Minibinder variants against a PTS EIIA type-2 domain-containing protein

The target is a PTS EIIA type-2 domain-containing protein from Bacilli.

Target sequence: MEIITEDLIYLDIELVSKEEIIDCLADILIKQNRITDKYQLIADIYHREEEASTSMGLGIAIPHTQSNSVLEASVVLIRLKRKIEWNEDKDVQIIFGIFVPVENIDNQHLKILSKLARQLTNQGFREQLLRVQTPEECRRQLEGLNQR

Starting binder: MTLEEFQEILKNFFNEPTDENFQIAYENLPMSEEEAREFLEAAPELSEEQIESLLSQFRLMKPVLKVRKSQ

All structures here are computed rather than measured, as is every call on whether a mutation strengthens, weakens or maintains binding.

Glu52→Ile/Gln57→Glu yields a binder predicted to grip the target far less firmly than the starting design. Both positions lie in the binder's fourth helix, where Glu52 has no lasting contact and Gln57 rests against target Thr121. The mutant has no reliable bound structure. A new charge beside Thr121 may be unwelcome, but the two effects cannot be separated, and neither mutation is kept.

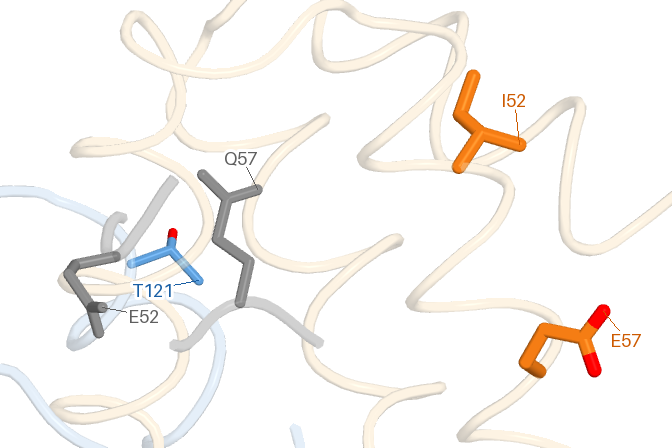
Glu52→Ile/Gln57→Glu is overlaid on the earlier pose with target Thr121, showing old side chains in gray, new ones in orange and target residues in blue. Each close-up shows one of several predicted models, with close polar atoms joined by dashes; the text follows the consensus of the predictions, so the two can differ.

The computed verdict on Leu60→Lys/Val64→Ala is sharply reduced binding. In the fourth helix, Leu60 lies against target Met56, Ala117, Leu120 and Thr121, while Val64 meets target Leu113 and Ser114. No convincing complex forms, plausibly because the pair puts a charge on a largely nonpolar patch and removes packing next to it. Both are dropped.

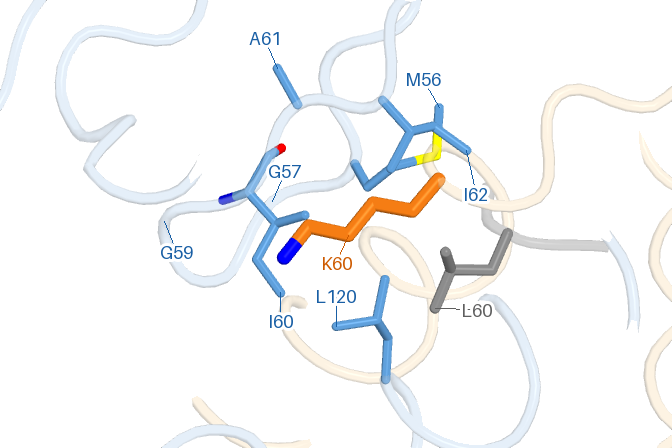
Leu60→Lys is overlaid on the earlier pose near target Met56, Ile60, Ile62 and Leu120.

Taken alone, the Asn15→Asp mutant is expected to bind much less tightly than the start, which remains the best design so far. Asn15, in the first helix, only grazes target Arg118. Aspartate might seem a good partner for arginine, yet the mutant cannot be placed with confidence. The contacts do not explain this.

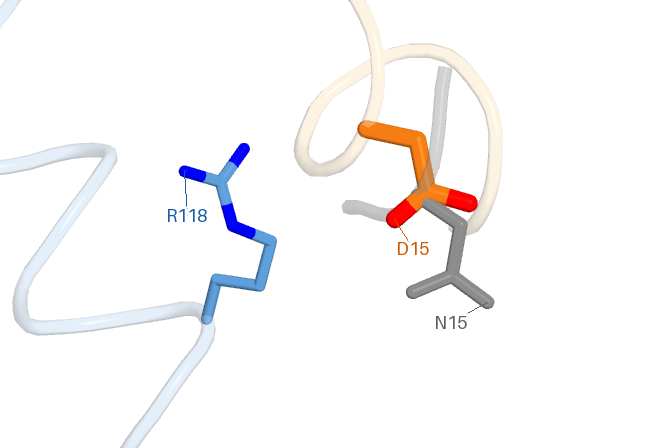
Asn15→Asp is shown beside target Arg118.

After Leu60→Val/Pro63→Asp, the binder is predicted to bind far more loosely, with no dependable pose, and the pair is discarded. Valine shortens the side chain that reaches target Met56 and Leu120. Aspartate puts a charge where Pro63, a turn along the same helix, brushes target Arg48, Met56, Ile62, His64 and Leu113. Either could disturb nonpolar packing.

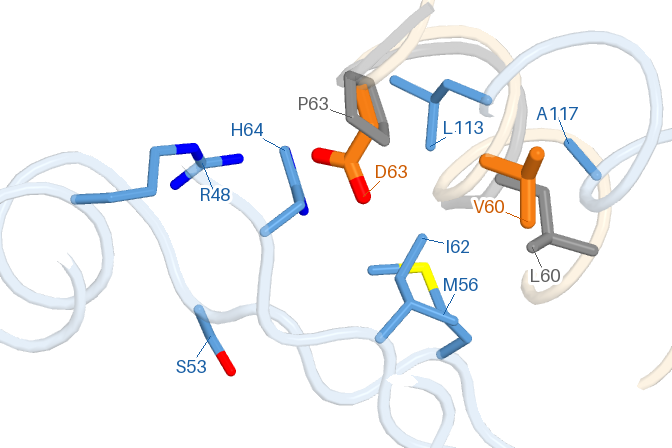
Leu60→Val/Pro63→Asp is overlaid on the earlier pose near target Arg48, Met56, Leu113 and Ala117.

Consider Phe14→His, which greatly worsens modelled binding and is not kept. Phe14 extends from the first helix onto target Ala117, Arg118 and Thr121. With histidine, the binder's placement becomes uncertain, suggesting that a smaller, more polar ring covers this surface poorly.

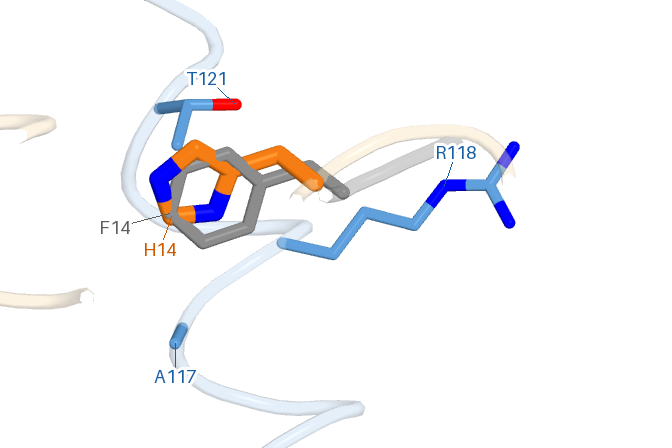
Phe14→His is overlaid on the earlier pose with target Ala117, Arg118 and Thr121.

Should Ser56→Asp/Leu60→Val be made, recognition of the target is predicted to deteriorate severely. Binder Ser56, in the fourth helix, hydrogen-bonds to the backbone of target Met56 and touches target Leu58. The mutant has no trustworthy pose. Aspartate may be costly to bury there, but the shorter side chain at binder position 60 could equally be responsible. The starting design stands.

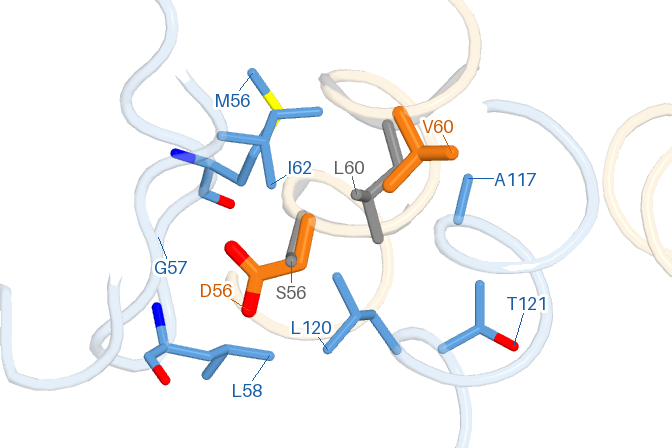
Ser56→Asp/Leu60→Val is overlaid on the earlier pose near target Met56, Leu58, Ala117 and Leu120.

Arg68→Gln gives a binder expected to hold the target much less firmly, and it is set aside. Arg68, late in the fourth helix, leans on target Leu110, presumably through its hydrocarbon stem. Glutamine offers less of that surface, which may be why no clear binding mode emerges.

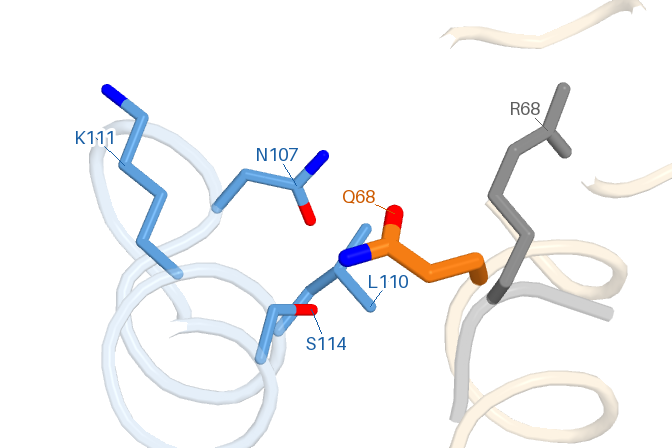
Arg68→Gln is overlaid on the earlier pose with target Asn107, Leu110, Lys111 and Ser114.

For Phe14→Trp/Arg59→His, the computed verdict is much weaker binding, without a reliable complex. Tryptophan may be too bulky for the site Phe14 occupies by target Ala117, and histidine may not reproduce the contact between fourth-helix Arg59 and target Met56. The blame cannot be divided, and neither is retained.

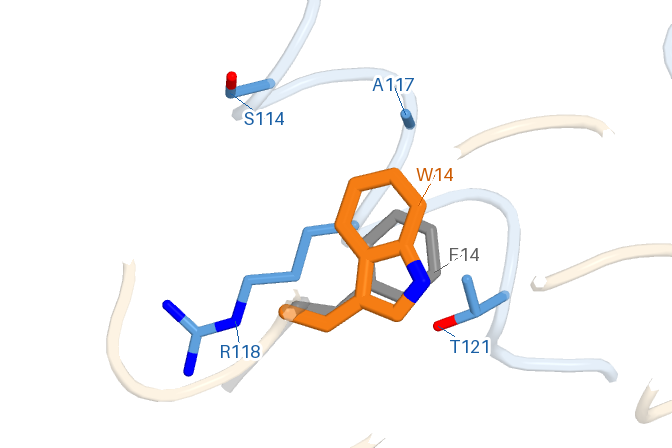
Phe14→Trp is shown with target Ser114, Ala117, Arg118 and Thr121.

On its own, the Ser56→Trp mutant is predicted to bind far less tightly than the best design so far, still the start. It gives up the hydroxyl that can bond to the backbone of target Met56 and places a large double ring by target Leu58. That ring may not fit, though no credible pose is available to confirm it.

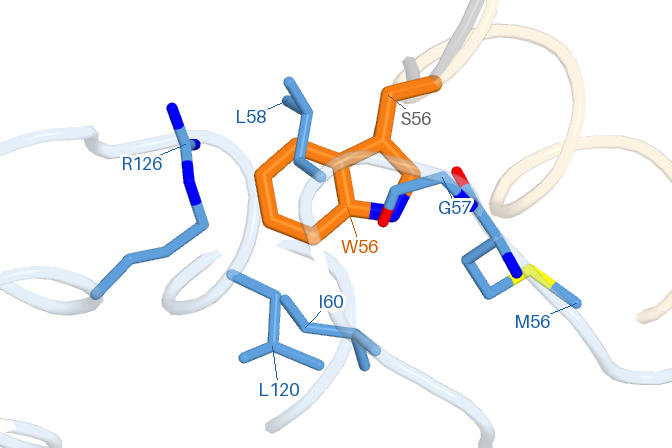
Ser56→Trp is overlaid on the earlier pose near target Met56, Leu58, Leu120 and Arg126.

After Gln71→Met, the modelled binder holds on much more loosely, so glutamine stays. This residue, in the binder's terminal loop, only skims target Asn104, Asn107 and Leu110. Such light contacts do not account for the mutant's lack of a well-defined pose.

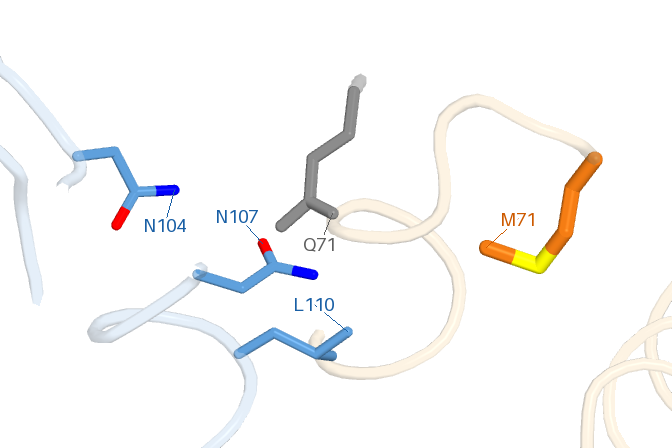
Gln71→Met is overlaid on the earlier pose with target Asn104, Asn107 and Leu110.

Consider Val67→Asn, which sharply worsens predicted binding and is dropped. Val67, in the fourth helix, sits against target His109, Leu110 and Leu113. The mutant docks unconvincingly, probably because a polar amide gains little from leaving water to lie against leucines.

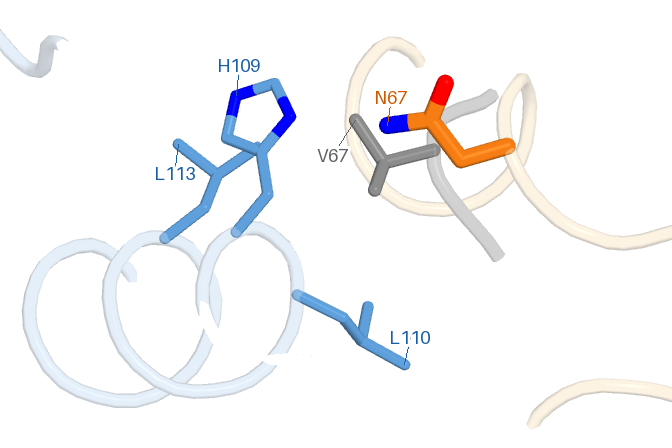
Val67→Asn is overlaid on the earlier pose with target His109, Leu110 and Leu113.

Should Arg68→Trp be made, recognition of the target is predicted to improve greatly. Tryptophan meets the same target Leu110 as arginine did, but its broad, uncharged ring probably covers the leucine better than either arginine or glutamine can. Elsewhere, binder Phe22 in the second helix also reaches Leu110, binder Pro63 settles on target Met56, and binder Lys66 meets target Arg48. Binder Ser56 loses its hydrogen bond to the target backbone. This mutant becomes the best design so far.

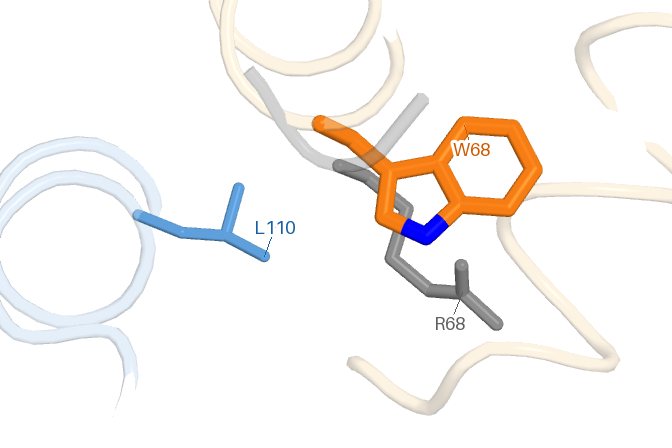
Arg68→Trp is shown beside target Leu110.

Pro63→Ala yields a binder that, compared with the Trp68 design, is expected to grip far less firmly. Proline rests on target Met56, whereas alanine only grazes target Leu113. Binder Leu60 also loses target Leu120 and Thr121, and binder Val64 loses target Ser114. This suggests that proline helps seat the fourth helix in this design, and the mutant is set aside.

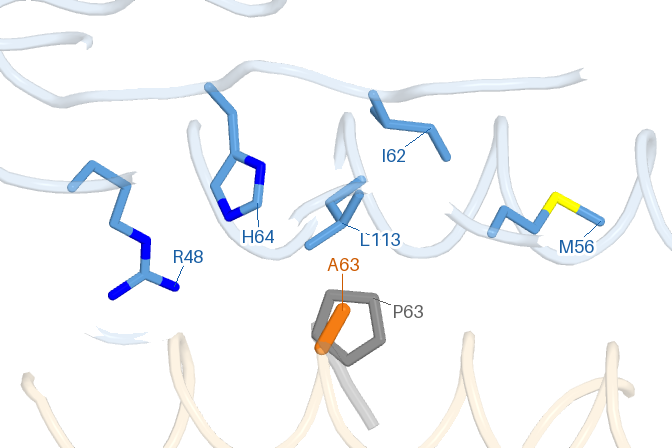
Pro63→Ala is shown with target Arg48, Met56, Ile62, His64 and Leu113.

The computed verdict on Phe14→Tyr is greatly reduced binding relative to the Trp68 design. Only a hydroxyl is added to the ring lying on target Ala117, Arg118 and Thr121, yet no dependable pose remains. Together with the histidine and tryptophan mutants, this suggests a site sensitive to both size and polarity. Phenylalanine stays.

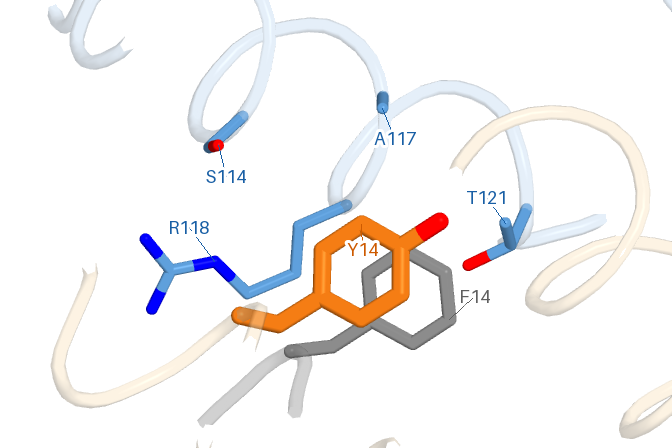
Phe14→Tyr is shown with target Ser114, Ala117, Arg118 and Thr121.

Taken as a pair, Ser56→Phe/Pro63→Ala is predicted to bind more tightly than the best design so far. Where serine touched only target Leu58, phenylalanine nestles among target Met56, Gly57, Leu58, Ile60, Leu120 and Arg126. Ala63 merely brushes target Met56 and its surroundings. Binder Glu33, in the third helix, gains a salt bridge to target Lys90, and binder Arg59 meets that lysine despite their like charges. Binder Leu60 loses target Thr121, and binder Gln71 loses a hydrogen bond to target Asn107.

Since Pro63→Ala alone fares far worse, Phe56 appears to supply the gain. Its single ring may fill a mostly nonpolar pocket that suits neither aspartate nor tryptophan, although those were tried in other backgrounds. Both mutations are carried forward with Trp68.

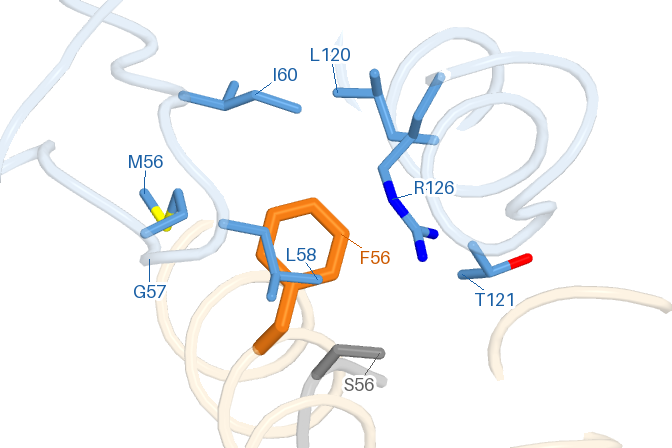
Ser56→Phe is shown among target Met56, Gly57, Leu58, Ile60, Leu120 and Arg126.

After Lys66→Glu, the binder is expected to bind about as before. Lys66, in the fourth helix, lies against target Arg48 and forms a salt bridge with target Glu51. Glutamate bridges to Arg48 instead, while sitting near the like charge of Glu51. The exchange apparently evens out, and lysine is retained.

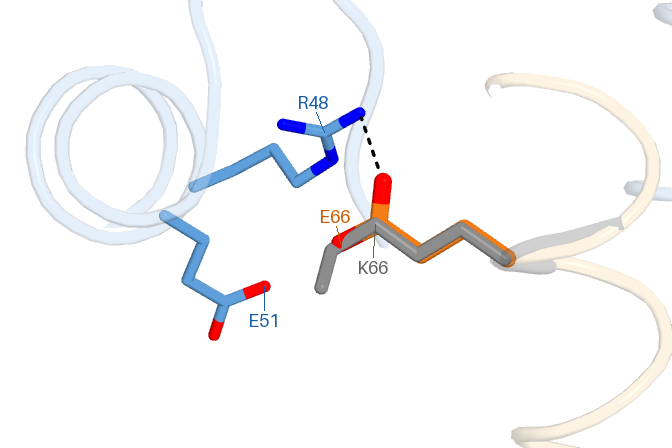
Lys66→Glu is shown with target Arg48 and Glu51.

The best design overall carries Ser56→Phe/Pro63→Ala/Arg68→Trp. It has a confidently modelled interface and is predicted to bind far better than the start.

Final binder: MTLEEFQEILKNFFNEPTDENFQIAYENLPMSEEEAREFLEAAPELSEEQIESLLFQFRLMKAVLKVWKSQ

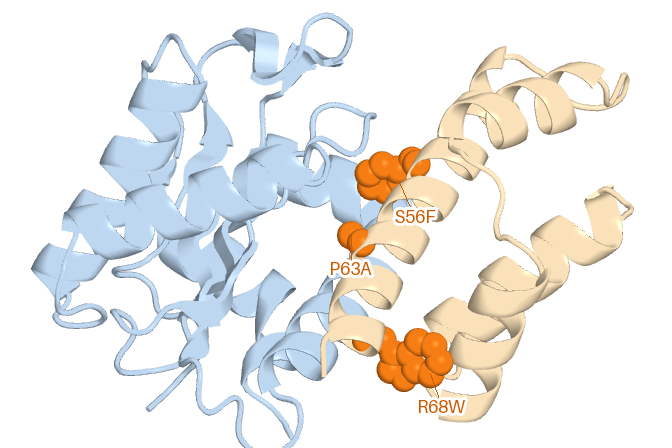
The final complex shows the target in pale blue and the binder in pale orange, with side chains that differ from the start as orange spheres.

The predictions favor a binder that presents a largely nonpolar face along its fourth helix. At one end, Phe56 fills the pocket around target Leu58, Ile60 and Leu120, and at the other, Trp68 covers target Leu110. Between them, Leu60, Val64 and Val67 supply aliphatic packing across target Met56, Leu113 and Ala117, though positions 60 and 64 were changed only in double mutants. From the first helix, position 14 favors phenylalanine against target Ala117, Arg118 and Thr121.

Binder position 66 accepts lysine or glutamate, while alanine at 63 does well only alongside Phe56. The predictions also favor keeping Asn15 and Gln71, for reasons the contacts leave unclear. They argue against polar or charged replacements on the nonpolar face, against other rings at position 14, and against assuming that the largest ring is best at position 56.